Redesigning a minibinder against a goby cathepsin propeptide inhibitor domain

The surface covered by the binder ran from one face of a target helix, along an extended loop, to a short helical stretch, mixing aromatic rings and methionines with polar groups. It belonged to a cathepsin propeptide inhibitor domain-containing protein from gobies (Gobiidae), of which this sequence may be a single domain.

Target sequence: MADQDLATQWEEYKKKFDKKYDPEEDKIRRGLWEANLKYVEIHNREYEEGIHTYTIGINQFSDMKPNEMCCGCHH

Starting binder, 71 residues: QGTMTFKEALEYVASQAKSEEERDMLLMIVIQLMRQKYGLTSPSQDETEIDRREFEAIYEQAMSMYRRLAQ

The target helix presented N36, Y39, I42, H43 and E46, the loop ran through Y54, I56, N59 and F61, and M69 lay beyond it. The binder had three helices and laid the second across this surface.

All structures here were generated by a model, and the effects on binding were predicted by scoring those structures, not measured. Each mutant was compared with the reference, meaning the best design so far, initially the starting binder.

Mutant 1. K7E+E11D+A14L+D24I changed three positions in helix 1 and one in helix 2. Binder K7 and E11 had grazed target I51 and Y54, respectively, A14 had rested on Y54, and D24 had met target G57 while hydrogen-bonding through its backbone to N59. By the model, the mutant was far less likely to bind. It could not be placed reliably on the target, so no new contacts were available to explain the loss.

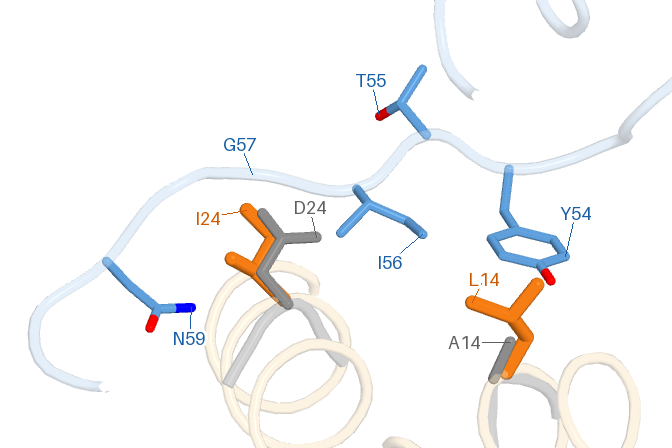
D24I and A14L are overlaid on the earlier pose near target Y54, G57 and N59, with old side chains gray, new ones orange and target residues blue. These views use one predicted model apiece and draw its polar contacts as dashes; the text goes by what most predictions agree on, which may be fewer bonds.

Mutant 2. M28V+Q61I+M65V+L69F altered helices 2 and 3. Binder M28 had nestled among target N36, N59, F61 and S62, while the other three had together covered target F61, M64, M69 and C73. The set was predicted to weaken binding greatly. V28 reached only target F61, I61 lost the hydrogen bond to the target M69 backbone, and binder Q32 lost its bonds to target N36 and F61. Valine may have been too short, although no swap was isolated.

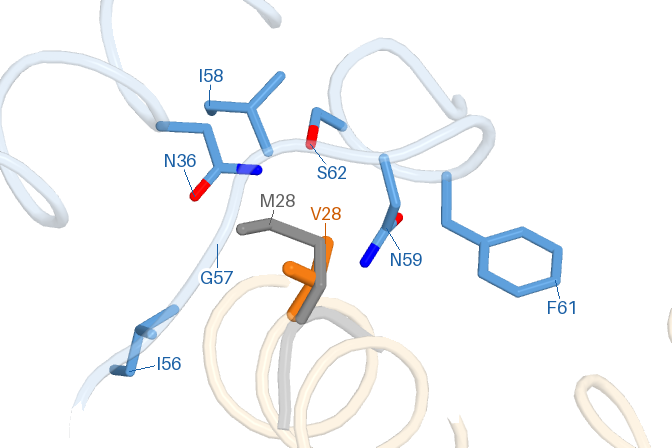
M28V is shown among target N36, N59, F61 and S62.

Mutant 3. M25F put a ring on a helix 2 residue that had leaned on target F61. The mutant was inferior by the score. F25 still met F61, and binder D24 gained a hydrogen bond to the target G57 backbone, so the contacts did not explain the decline. Perhaps the rigid ring was awkward to accommodate.

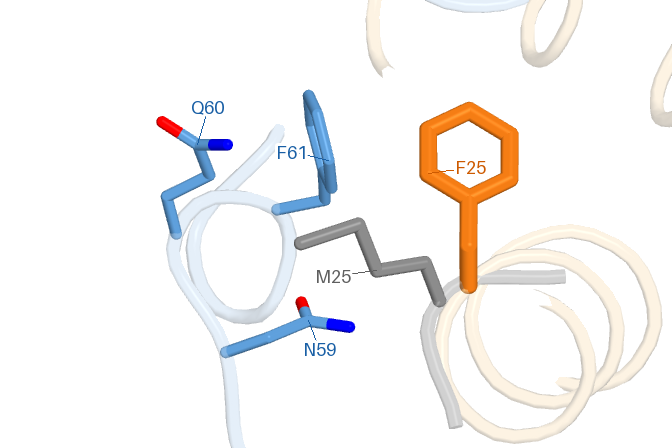
M25F is shown beside target N59, Q60 and F61.

Mutant 4. R53A removed a charged helix 3 side chain that had made no lasting contact with the target. Predicted binding was essentially unchanged, and the swap was not kept. Alanine made no steady contact either, consistent with a position outside the interface.

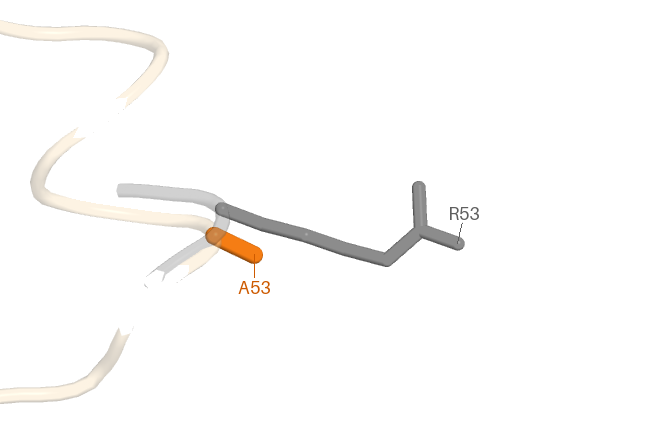
R53A is shown with no target residue near enough to draw.

Mutant 5. M28H replaced only the binder methionine lying among target N36, N59, F61 and S62. The model made this mutant much less likely to bind and found no dependable placement for it. A flexible, nonpolar chain probably fitted this niche better than a polar ring, or than the short valine of mutant 2.

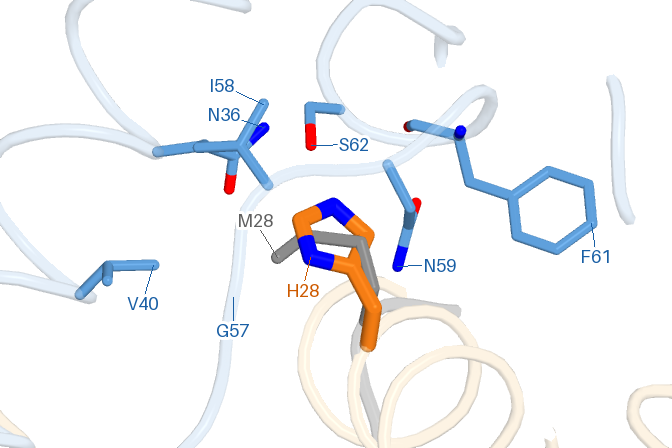
M28H is shown with target N36, N59, F61 and S62.

Mutant 6. D46R reversed the charge of a binder loop residue that had lacked a steady partner. The swap was predicted to strengthen binding, and this mutant became the reference. R46 formed a salt bridge with target E46, while binder D24 bonded to the target G57 backbone and binder L27 reached target I56. Trading a short acid for a long, positive side chain near a glutamate plausibly turned repulsion into attraction.

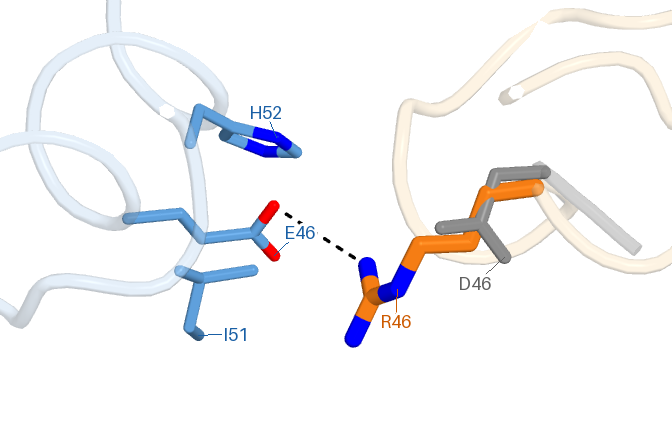
D46R is shown near target E46, I51 and H52.

Mutant 7. L10V+E11D+A14V+R46L changed three helix 1 residues that had lain on or near target Y54, along with the arginine paired with target E46. By the score, it was inferior to the reference. V10 and V14 touched target Y54 and L46 met target H52, but the salt bridge disappeared, as did the contacts of binder D24 with target G57. These losses may have outweighed the new packing.

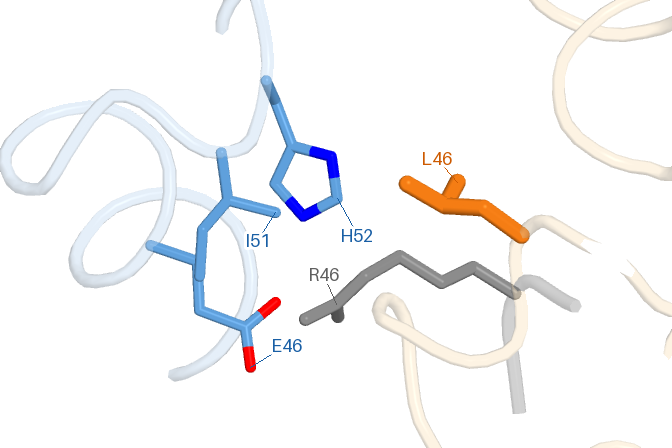
R46L is shown near target E46, I51 and H52.

Mutant 8. R35M exchanged the helix 2 arginine that had hydrogen-bonded to target N36. A large weakening of binding was predicted. M35 settled against target Y39, while binder D24 and I31 lost their hold on target G57 and I56, respectively. A methionine side chain cannot donate a hydrogen bond, and the missing link may have helped to seat the whole helix.

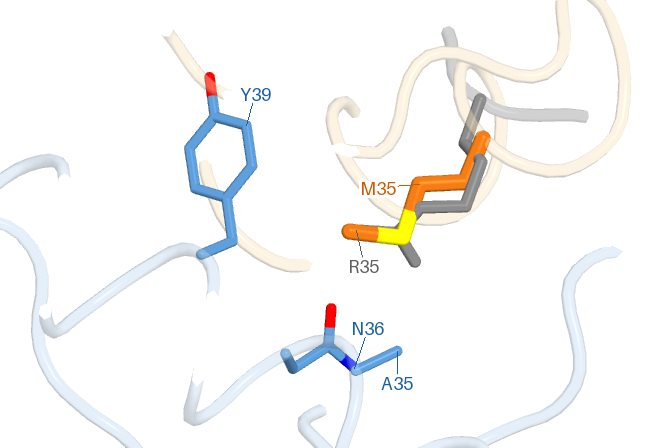
R35M is shown with target A35, N36 and Y39.

Mutant 9. R23H+I29V+I31F+Q36Y ran along helix 2. R23 had touched target Y54 and hydrogen-bonded to T55, I29 had met target F61, I31 had spanned target Y39 and I56, and Q36 had skimmed target P66 and M69. The mutant was far inferior by the score. Although Y36 gained packing against target L32 and P66, H23 lost the T55 bonds and F31 lost I56. Histidine probably lacked arginine's reach, but the blame could not be apportioned.

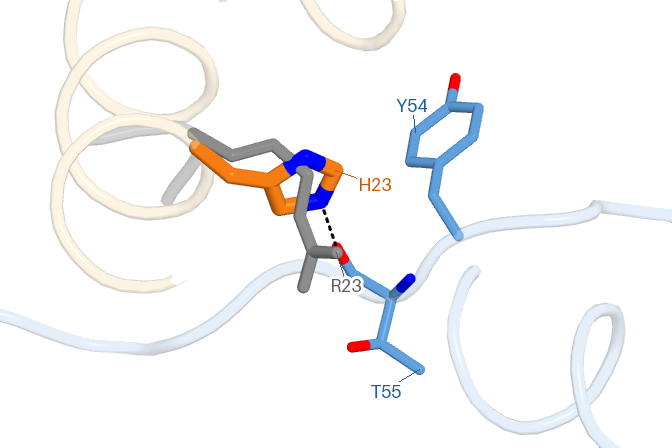
R23H is shown beside target Y54 and T55.

Mutant 10. F6Y+L27W+M65L+L69K involved all three helices. F6 had contacted target Y39, L27 target Y54 and I56, M65 target M64 and M69, and L69 target F61. This combination was less likely to bind, by the model. Y6 hydrogen-bonded to Y39, and W27 bonded to Y54 and spread onto target Y39 and H43, yet binder D24 and I31 lost packing. The bulky tryptophan may have gained contacts at its neighbours' expense.

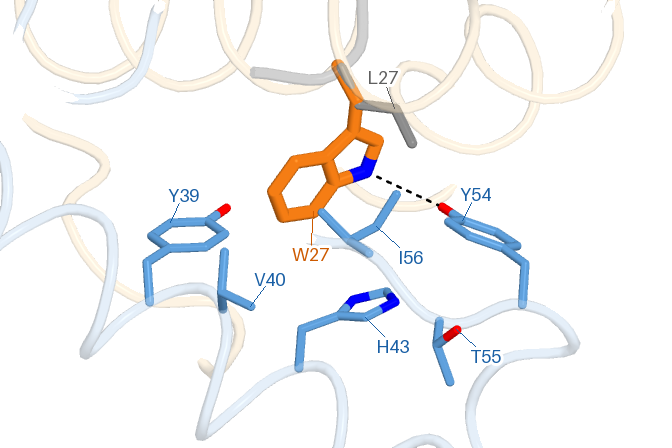
L27W is shown among target Y39, H43, Y54 and I56.

Mutant 11. F6Y+E21K+Y38F+R46N altered the binder's ring on target Y39, two helix 2 residues without steady partners, and the arginine bridging to target E46. The score was about level, and the reference stood. Y6 again hydrogen-bonded to Y39, whereas N46 merely brushed target I51. The new bond might have offset the lost salt bridge, or much of the benefit of D46R might have come from removing the aspartate.

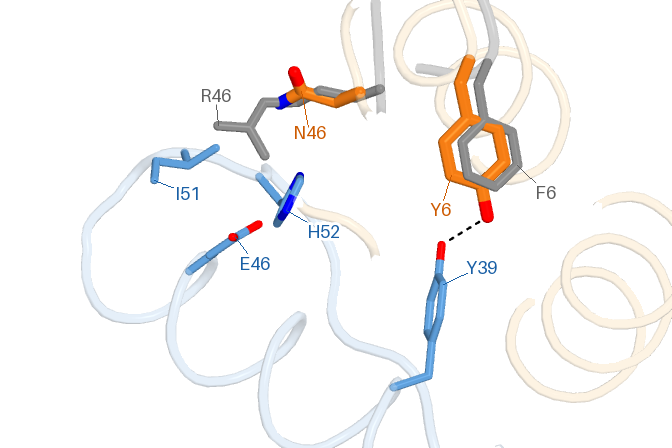
R46N and F6Y are shown with target Y39, E46, I51 and H52.

Mutant 12. M25A shortened the binder methionine resting on target F61. The mutant was about as likely to bind, by the model, and was not carried forward. A25 still touched F61, and binder Y66 now reached it too, although binder R23 and I31 lost some packing. A long side chain seemed unnecessary at position 25.

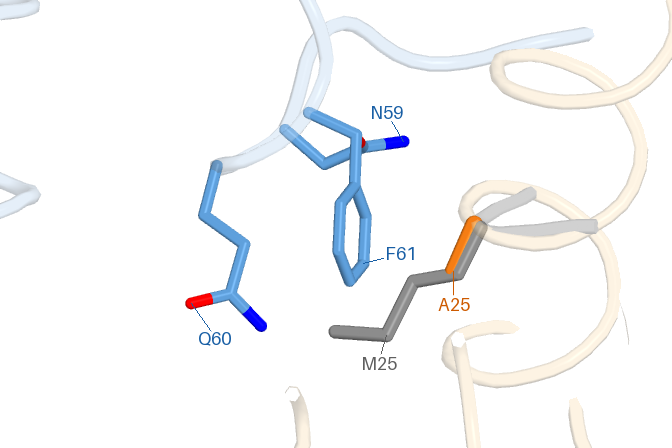
M25A is shown beside target N59, Q60 and F61.

Mutant 13. M65F made an aromatic residue of the helix 3 methionine that had lain against target M64 and M69. It proved superior by the score and joined D46R in the reference. F65 kept both partners and added target F61. Binder I29 reached target M69, and binder S64 and R68 met target C71, though binder I31 lost target I56. The broad ring probably filled this hydrophobic patch more completely.

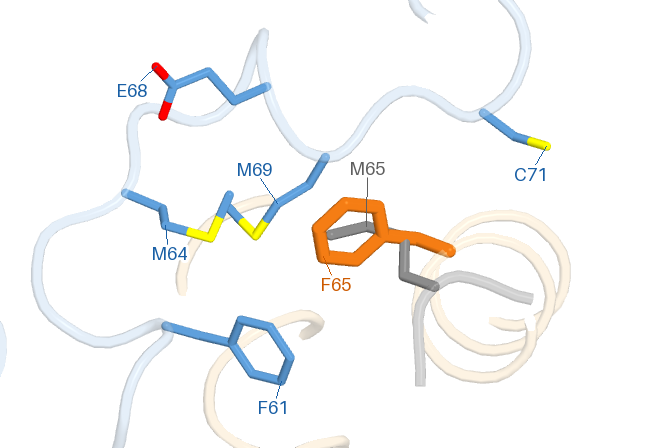
M65F is shown among target F61, M64, M69 and C71.

Mutant 14. P43Y replaced the binder loop proline that had sat on target Y39, I42 and H43. The swap was predicted to weaken binding. Y43 retained those contacts and added hydrogen bonds to target E46 and H52. However, binder R46 left target I51, and binder Q32 lost its packing on target N36 and moved a hydrogen bond from the backbone of target F61 to that of M64. The local gain may have shifted the binder at the centre of the interface.

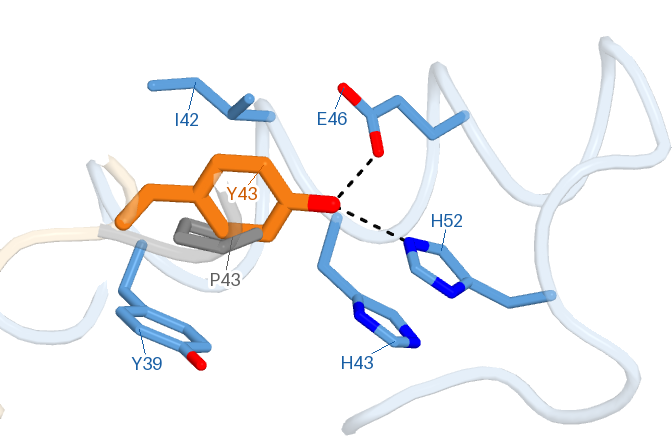
P43Y is shown with target Y39, I42, H43, E46 and H52.

Mutant 15. G2L+F6H+M25G+Y59F changed four binder residues, of which only M25, on target F61, had a steady contact in the current reference. The mutant was more likely to bind, by the model, and all four swaps were carried forward. H6 both packed against and hydrogen-bonded to target Y39, G25 only grazed target N59 and F61, and L2 and F59 had no steady partners. Binder K7 gained target I51, and binder Y66 gained F61. The histidine bond and the room freed at position 25 were plausible contributors, though neither swap was tested alone.

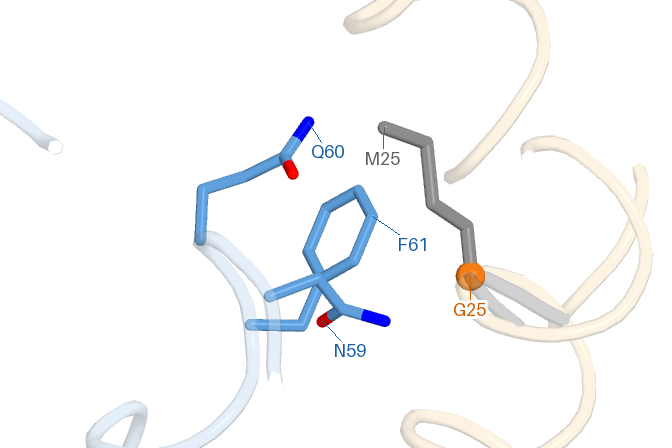
M25G is shown beside target N59, Q60 and F61.

Mutant 16. L10K+L27Y+L33A+P43A replaced three leucines and the loop proline. L10 had touched target Y39, L27 target Y54 and I56, and P43 target Y39, I42 and H43, while L33 had scarcely reached target P66. Binding was predicted to weaken sharply. K10 and Y27 both hydrogen-bonded to Y39, and A43 kept the proline's partners, but binder D24 lost target G57 and binder M28 lost target N59. The new polar groups may have drawn helix 2 out of register with the target loop.

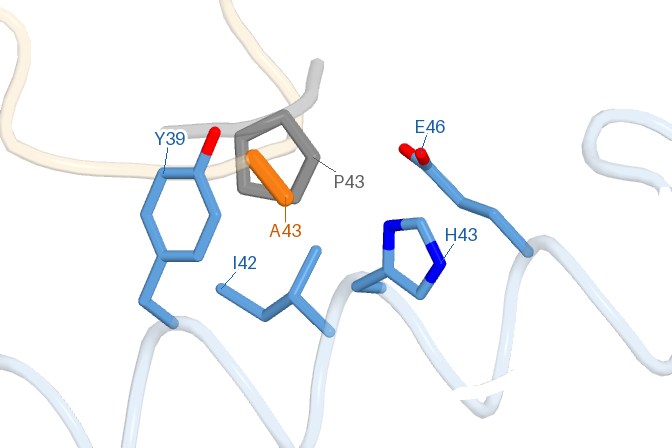
P43A is shown with target Y39, I42, H43 and E46.

Mutant 17. S44D placed an acid at a binder loop position that had lightly touched target E46. The score hardly moved, and the reference was retained. D44 remained just as marginal a contact, perhaps too peripheral for the like charges to matter.

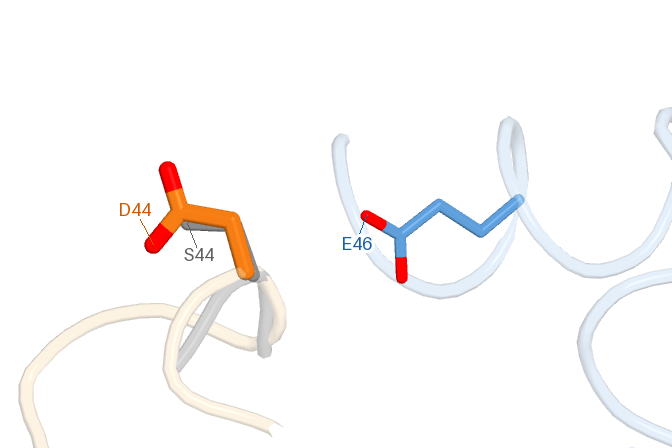
S44D is shown near target E46.

Mutant 18. L69K put a charge on a helix 3 residue that had only just reached target F61. No appreciable change in binding was predicted, and the swap was not adopted. K69 lay against F61, presumably using its hydrocarbon stem while leaving the charge in water. This suggested that L69K was not the main burden in mutant 10, although the background differed.

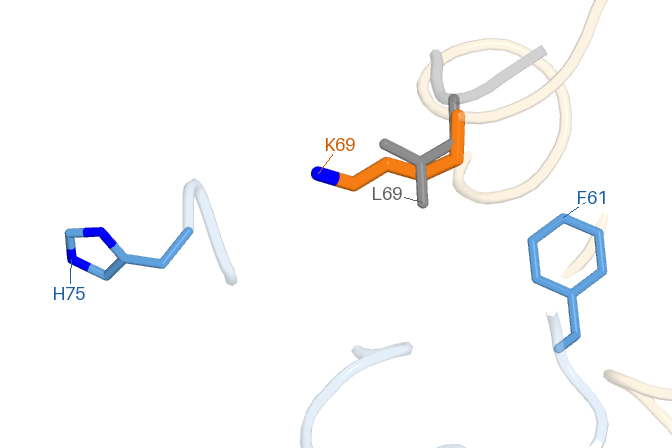
L69K is shown with target F61 and H75.

The best design overall was mutant 15, which carried G2L+F6H+M25G+D46R+Y59F+M65F. It was far superior to the starting binder by the score, and its interface was modelled with confidence.

Final binder: QLTMTHKEALEYVASQAKSEEERDGLLMIVIQLMRQKYGLTSPSQRETEIDRREFEAIFEQAMSFYRRLAQ

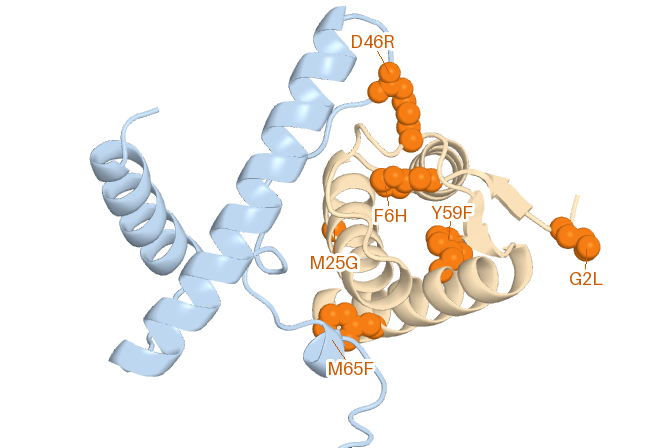
The final complex is shown with the target pale blue, the binder pale orange and side chains that differ from the start as orange spheres.

The predictions favored a binder whose second helix stayed closely seated on the target. That helix supplied a flexible, nonpolar M28 between target N36 and F61, and aliphatic L27, I29 and I31 against the target's hydrophobic side chains. Hydrogen bonds flanked this core, from binder R23 to target T55, from binder D24 to target G57 and N59, and from binder Q32 and R35 to target N36. Single swaps supported the importance of M28 and R35, whereas the case for the others rested on contacts or combined swaps.

Around that helix, the model favored phenylalanine at binder position 65 for the patch of target F61, M64 and M69, and arginine over aspartate at position 46, opposite target E46. The best design also kept a compact proline at 43, with a minimal residue at 25 and a hydrogen-bonding ring at 6 facing target Y39. The predictions argued against phenylalanine at 25, histidine at 28, methionine at 35 and tyrosine at 43. More broadly, added contacts did not pay when binder D24, M28 or Q32 lost partners along the way.